Student: The target is a NifU C-terminal domain-containing protein of the NIF FeS cluster assembly system, from Candidatus Azambacteria: MTKDSKAKIRKVLNAIRPALALHAGDVELVDFEKKSGVVTLRLKGGCMACPFSPMTGKEIEKILKREAAEVKKVKIIN
The starting nanobody is: DVQLVESGGGSVQAGGSLRLSCAASGRTPNLAVAAWFRQAPGKEREFVVAILLLIRTTSYADSVKGRFTISVDNAKDTVYLQMNSLKPEDTAVYYCAAVEEDDDDGKATKYWGLGTQVTVSS

Backbone model:
């Protein structure tokens, strides 16, 4: 597992956090599986069914794939 | 401190266009995020669009994608929402929101405007 891949993922997540904070939300990097390219994230706080629903799964995945090519899939856990 | 003031709301017929502005007054904020939300009568406030300035990416709600465009004028500390092909379903109070870049404290400061009414008649 390379530090470079996790560092890119954390940088992208840190850029997303302010948008999540508009609804008292946050995001935590739980795991990155380099072999499969799967990132596991935990969404915290706020209303999980709120207006940022487009940002919770698909939009976060789109941004991560664009900024870190090693990312193939994002899995959201509670 | 920083206050957000929306303008450009009004009444328009379906198919028309409006351009909303959101200006910061007081000091100049160091923005990390600018966003628009809207709230129709009897409904919860819903996400319209956000621009994540640190990574220069924009996310639109599916209901407005292709019709609305967010932009930022850094020289004027102003955020715009261009709304084209307006529908009656777009009728709402539109709120500007912003989040400042943190200093070393790790807390992001959030700002909300007071809202501007947009009414779209069929």
């Amino acid at each position: 597992m390379t530090k470079d891949s996790k560092a890119k993922i954390r940088k992208v997540l840190n850029a997303i956090r302010p948008a999540l904070a508009l609804h008292a939300g946050d995001v935590e990097l739980v795991d990155f599986e380099k072999k499969s390219g799967v990132v596991t994230l935990r969404l915290k706080g706020g209303c999980m069914a709120c207006p940022f629903s487009p940002m919770t799964g698909k939009e976060i995945e789109k941004i991560l794939k664009r900024e870190a090519a090693e990312v193939k899939k994002v899995k959201i856990i509670n | 401190d920083v206050q957000l003031v929306e303008s450009g709301g009004g009444s328009v017929q379906a198919g028309g266009s409006l351009r909303l502005s959101c200006a910061a007054s007081g000091r100049t904020p160091n923005l990390a995020v600018a966003a628009w939300f809207r709230q129709a009568p009897g409904k919860e406030r819903e996400f319209v669009v956000a621009i994540l300035l640190l990574i220069r990416t924009t996310s639109y709600a599916d209901s407005v994608k292709g019709r609305f465009t967010i932009s930022v004028d850094n020289a004027k500390d102003t955020v715009y929402l261009q709304m084209n092909s307006l529908k009656p379903e777009d009728t709402a109070v539109y709120y500007c929101a912003a989040v400042e870049e943190d200093d070393d404290d790790g807390k992001a400061t959030k700002y909300w405007g007071l809202g501007t009414q947009v009414t779209v008649s069929s």
How does it sit?

Tutor: It has no reliable placement on the target. Every structure and outcome here is a model's prediction, with no measurement behind it. Residues are numbered sequentially along each chain, not by an antibody scheme.

Student: What happens if nanobody Val33 goes to Leu, Ala35 to Ser, Ala97 to Gly and Ala98 to Ile?

Tutor: Computed binding goes down. Neither design settles into a pose, so contacts cannot explain why. The start remains our reference, the best design so far, on which each candidate is built.

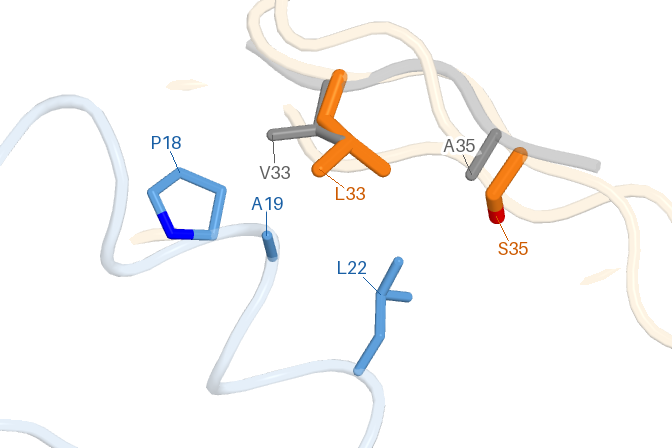
Val33 to Leu and Ala35 to Ser near target Pro18, Ala19 and Leu22, with old side chains gray, new ones orange and target residues blue. Throughout, dashed lines are the polar contacts of just the one model drawn; the text follows the consensus of the predictions, so the two can differ.

Student: And Thr57 to Tyr, in CDR2?

Tutor: This substitution is expected to enhance affinity, and it becomes the reference. A defined pose appears, with Tyr57 hydrogen-bonding to target Glu59 and packing against target Ile63 and Arg66. Tyrosine probably suits this helix because it offers both a broad ring and a hydroxyl that reaches farther than threonine's.

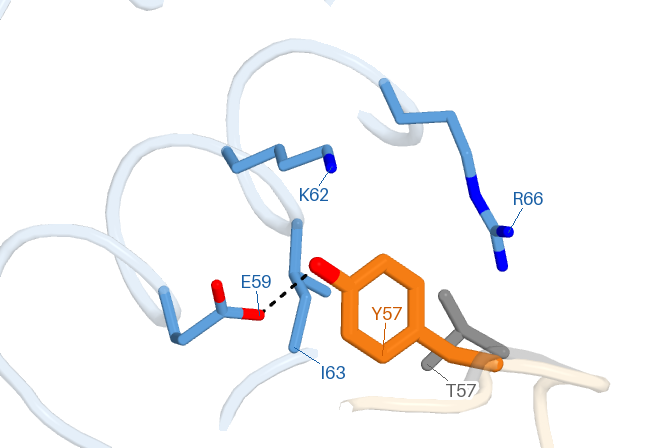
Thr57 to Tyr beside target Glu59, Lys62, Ile63 and Arg66.

Student: What about Glu101 to Gln, in CDR3?

Tutor: Computed binding holds about level, so the reference stays. Glutamine rests against target Pro18, whereas glutamate had no lasting contact, but that alone brings no clear benefit.

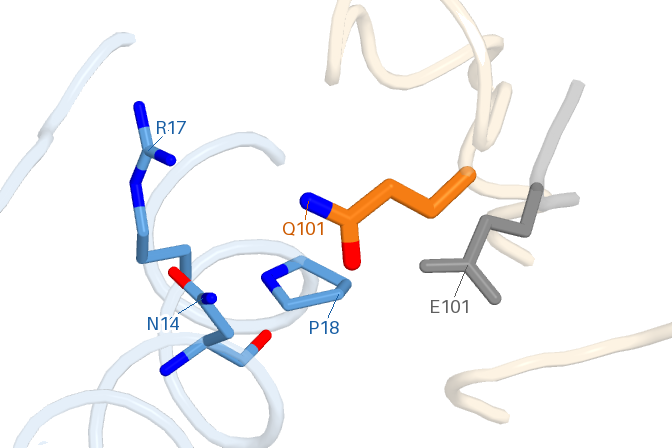
Glu101 to Gln near target Asn14, Arg17 and Pro18.

Student: Leu52 to Arg with Tyr57 to Phe?

Tutor: Computed binding drops sharply, and the pose is lost. Leu52 lay against target Ile16, Ala19 and Met55, a nonpolar patch that probably accommodates a charge poorly. Phenylalanine also lacks the hydroxyl for target Glu59, so either substitution could contribute.

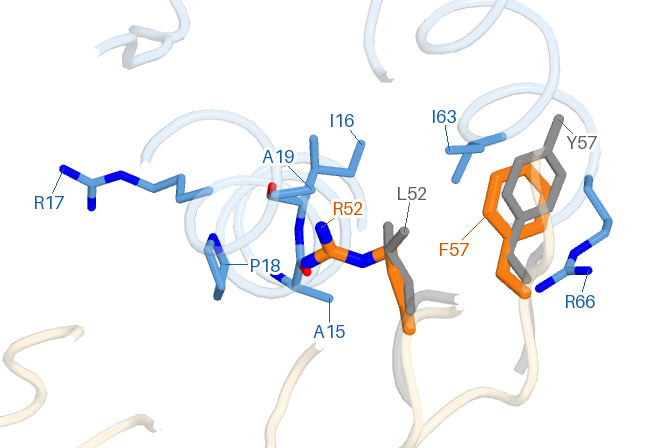
Leu52 to Arg and Tyr57 to Phe, overlaid on the earlier pose near target Ile16, Ala19, Ile63 and Arg66.

Student: Suppose Tyr57 to Phe comes with Ala35 to Ser and Ser59 to Leu.

Tutor: That is expected to reduce affinity. Phe57 still packs on the helix and Leu59 meets target Pro54, Met55 and Glu59, but both hydrogen bonds to that glutamate disappear. Packing seems a poor replacement for them. Position 35 only grazes target Leu22 either way.

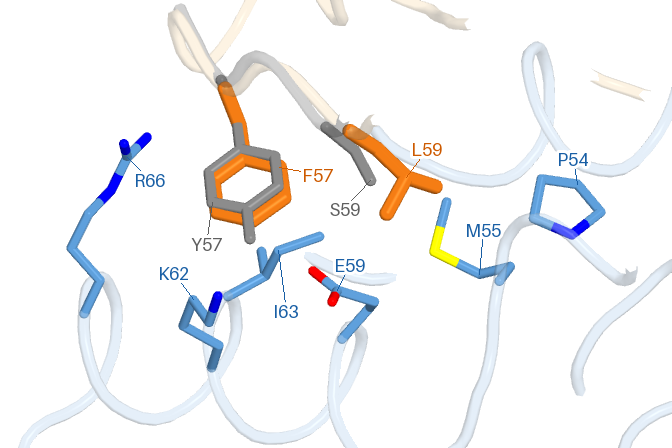
Tyr57 to Phe and Ser59 to Leu near target Pro54, Met55, Glu59 and Ile63.

Student: How do Ala98 to Trp, Val99 to Arg and Lys110 to Asn fare in CDR3?

Tutor: Computed binding falls. Trp98, like alanine, hardly reaches target Leu22. Arg99 adds target Ala21 to valine's contacts, while Asn110 keeps lysine's hydrogen bond to that alanine's backbone but stops packing against it. These small shifts leave the cause unclear.

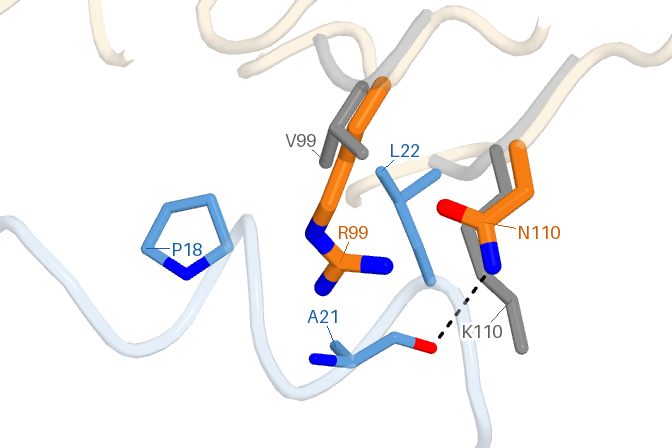
Val99 to Arg and Lys110 to Asn near target Pro18, Ala21 and Leu22.

Student: Ile55 to Gly, on its own?

Tutor: It is expected to reduce affinity greatly, and no dependable pose remains. Ile55 packed against target Ile63 while its backbone hydrogen-bonded to target Arg66. Glycine removes the packing and probably loosens the loop presenting that bond.

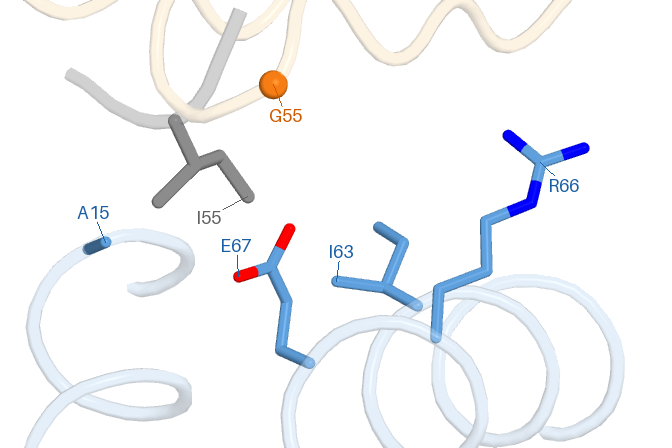
Ile55 to Gly near target Ala15, Ile63, Arg66 and Glu67.

Student: And Ile55 to Leu, with Ala34 to Tyr and Glu101 to Gln?

Tutor: Computed binding goes up, and all three enter the reference. Leu55 keeps the backbone bond and shifts from target Ile63 to target Ala15 and Glu67, while nanobody Leu54 leaves that alanine. Gln101 again meets target Pro18, and position 34 makes no lasting contact. Gln101 was neutral alone, so the other two may matter more, though neither is isolated.

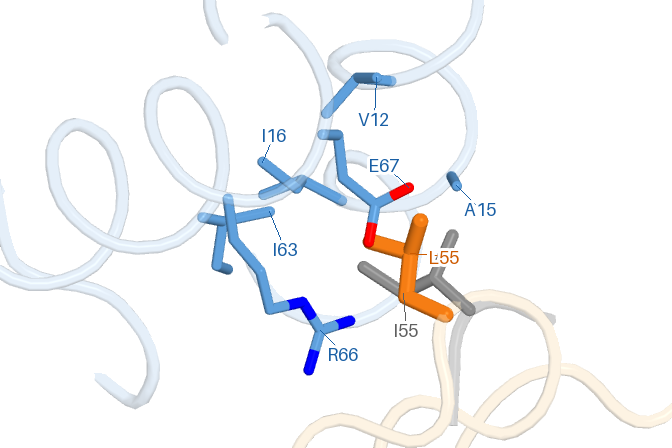
Ile55 to Leu near target Ala15, Ile63, Arg66 and Glu67.

Student: What of Leu52 to Glu, Tyr57 to Glu, Ser59 to Ala and Val99 to Thr?

Tutor: Computed binding goes down steeply, and the placement becomes uncertain. Plausibly, Glu52 dislikes the nonpolar patch and Glu57 repels target Glu59. Ala59 also cannot form serine's hydrogen bonds to that glutamate and the target's Pro54 backbone, and Thr99 brings polarity where valine met target Pro18 and Leu22.

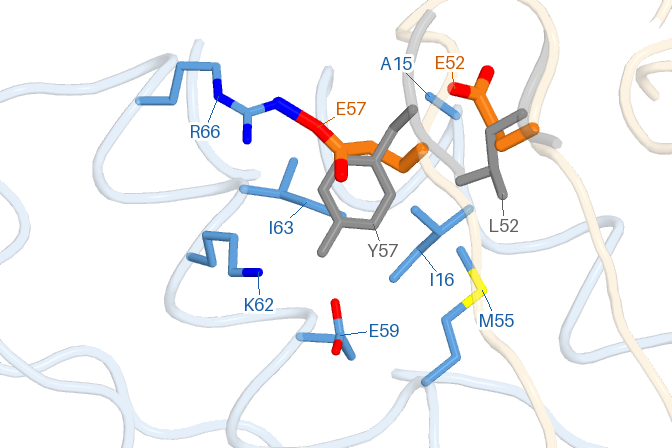
Tyr57 to Glu and Leu52 to Glu near target Ile16, Met55, Glu59 and Ile63.

Student: Ala32 to Leu and Val33 to Leu in CDR1, plus Ser59 to Gly?

Tutor: A large reduction in affinity is expected. The leucines preserve the contacts with target Pro18 and Ala19, and Leu33 adds target Leu22. However, Gly59 loses both hydrogen bonds and nanobody Leu52 leaves target Ala19. The missing hydroxyl is a likely cause, though crowding may contribute.

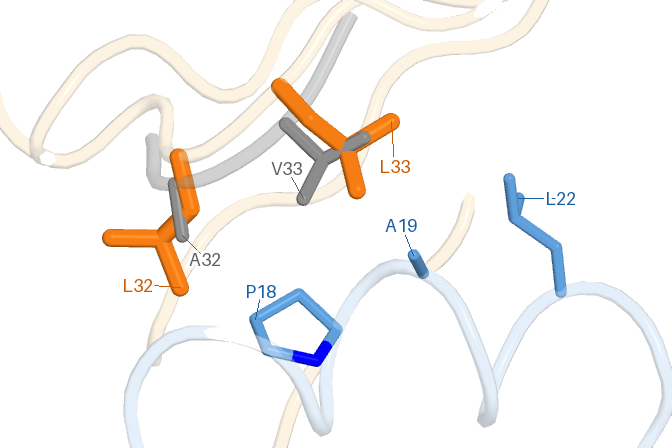
Val33 to Leu and Ala32 to Leu near target Pro18, Ala19 and Leu22.

Student: How about Leu52 to Tyr, Leu55 to Ala, Tyr57 to Phe and Ser59 to Asn?

Tutor: Computed binding plunges, leaving no trustworthy pose. Four CDR2 contact residues change together: 52 grows, 55 shrinks, and 57 and 59 lose the hydroxyls that bonded to target Glu59. None can be singled out.

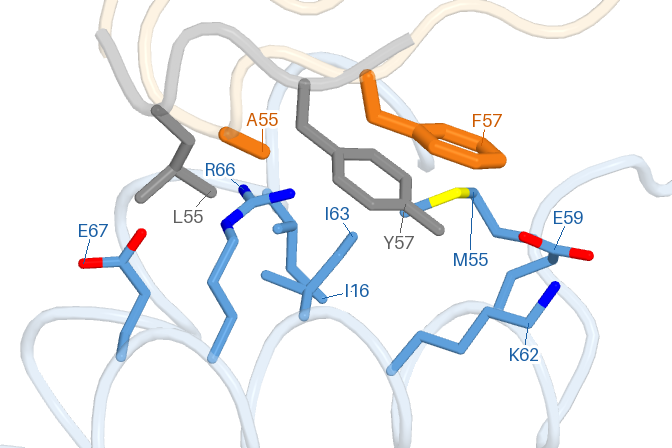
Tyr57 to Phe and Leu55 to Ala near target Glu59, Ile63, Arg66 and Glu67.

Student: Tyr57 to Leu, Ala97 to Ser, Gln101 to Leu and Ala108 to Met?

Tutor: This candidate is expected to reduce affinity substantially. Leu57 retains only target Ile63, giving up the hydrogen bond and the packing on target Lys62 and Arg66. Nanobody Phe47 and Leu52 lose contacts too. Positions 97 and 101 keep theirs, and Met108 gains target Arg17, Pro18 and Ala21, which apparently cannot compensate.

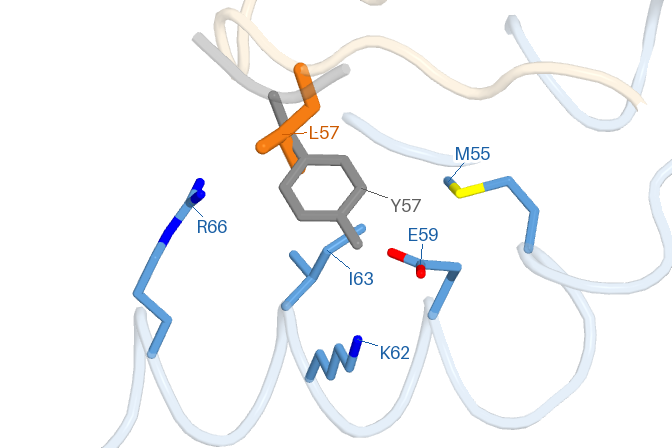
Tyr57 to Leu near target Glu59, Lys62, Ile63 and Arg66.

Student: What do Ala32 to Lys and Lys110 to Ile do?

Tutor: They are expected to enhance affinity, and both join the reference. Lys32 touches target Pro18 as alanine did. Ile110 gives up the hydrogen bond to the target's Ala21 backbone but packs against both Ala21 and Leu22 there. A nonpolar side chain may suit that surface, although the pair shares the credit.

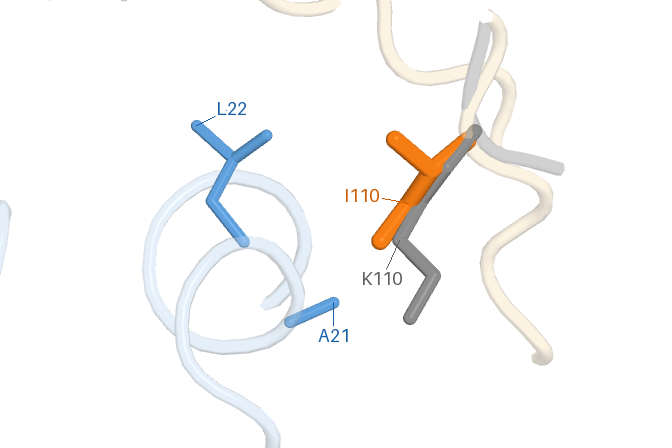
Lys110 to Ile beside target Ala21 and Leu22.

Student: Leu52 to Ile and Leu54 to Ala?

Tutor: Computed binding is essentially unchanged, so the reference stands. Ile52 covers the same target Ile16, Ala19 and Met55 as leucine, and position 54 has no persistent contact before or after.

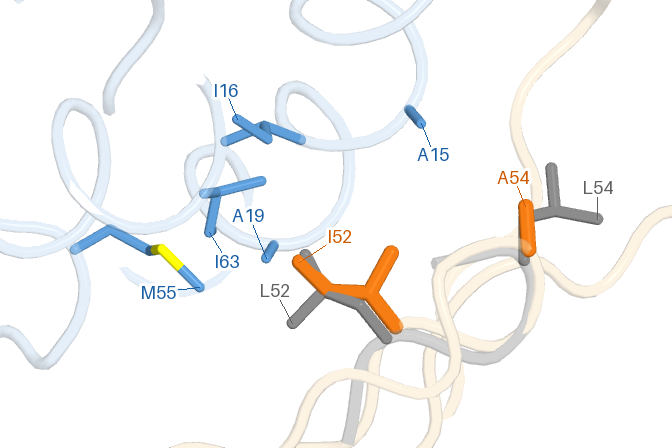
Leu52 to Ile and Leu54 to Ala near target Ile16, Ala19 and Met55.

Student: And that pair with Thr58 to Ala and Ala108 to Asn?

Tutor: Computed binding rises, and all four carry into the reference. Asn108 lies against target Pro18 and Ala21, where alanine only brushed the latter, while nanobody Ile110 loses that contact. Ile52 trades target Met55 for Ala15, and position 58 stays off the interface. Since the pair alone was neutral, the gain seems to need one or both additions.

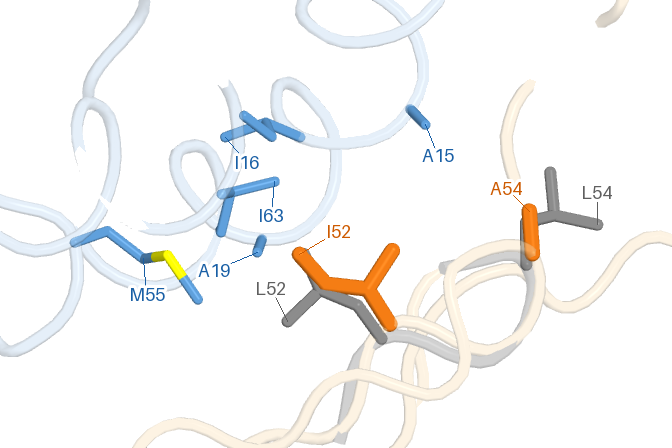
Leu52 to Ile and Leu54 to Ala near target Ala15, Ile16 and Ala19.

Student: Pro29 to Ser, in CDR1?

Tutor: No appreciable change in affinity is expected, and the reference keeps proline. Neither residue steadily touches the target, which probably explains the indifference.

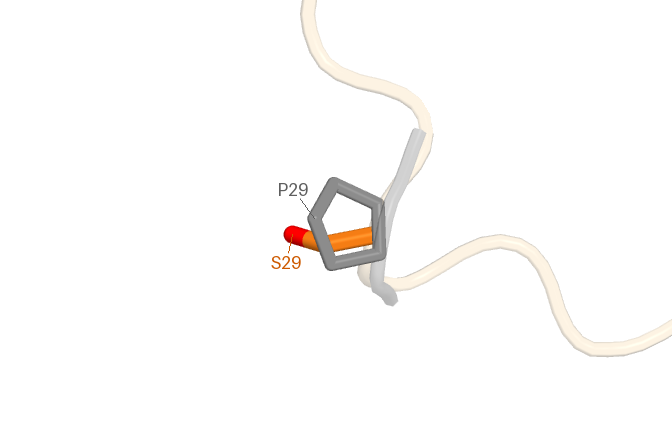
Pro29 to Ser, with no target residue close enough to draw.

Student: Lys32 to Met, Ala50 to Leu, Tyr57 to Ile and Val99 to Tyr?

Tutor: Computed binding goes down heavily. Met32 keeps target Pro18, and Leu50 gains target Ala19, Pro54 and Met55. Ile57 still packs but cannot hydrogen-bond to target Glu59, while Tyr99 and nanobody Phe37 both lose target Leu22. Those losses probably outweigh the added packing.

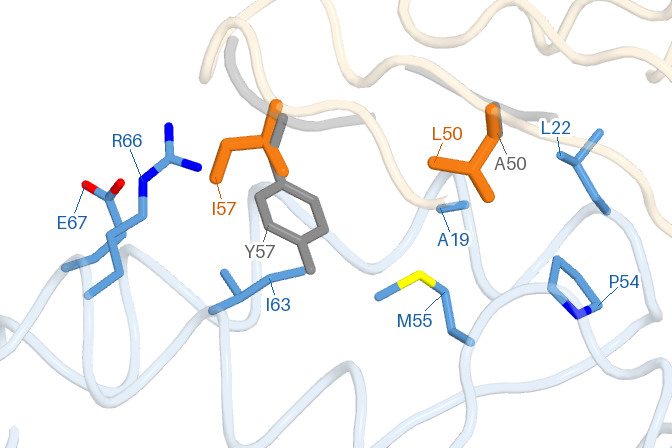
Tyr57 to Ile and Ala50 to Leu near target Ala19, Met55, Ile63 and Arg66.

Student: Which design comes out best overall?

Tutor: The reference that gained Ile52, Ala54, Ala58 and Asn108. It has a confidently predicted interface, and its computed binding is far above the start's: DVQLVESGGGSVQAGGSLRLSCAASGRTPNLKVYAWFRQAPGKEREFVVAIILALRYASYADSVKGRFTISVDNAKDTVYLQMNSLKPEDTAVYYCAAVEQDDDDGKNTIYWGLGTQVTVSS

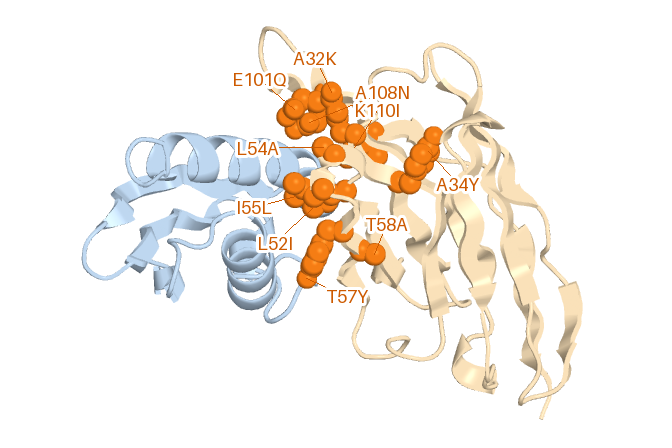
The final complex, with the target pale blue, the nanobody pale orange and side chains that differ from the start as orange spheres.

Student: So what does this target want from a binder?

Tutor: The predictions favor a CDR2 with Tyr57 and Ser59, both hydrogen-bonding to target Glu59, and the tyrosine ring against target Ile63 and Arg66. They favor leucine or isoleucine at nanobody 52, facing target Ile16 and Ala19, and a similar side chain at 55, whose backbone bonds to target Arg66.

The target's stretch from Pro18 to His23 is covered largely by nonpolar nanobody residues: Val33, Val99, Ile110 and framework Phe37 and Phe47. Lys32, Gln101 and Asn108 also pack around target Pro18.

The clearest thing to avoid is glycine at nanobody 55. Candidates that put a charge at 52 or replace Tyr57, Ser59 or Val99 also lose computed binding, though always alongside other substitutions.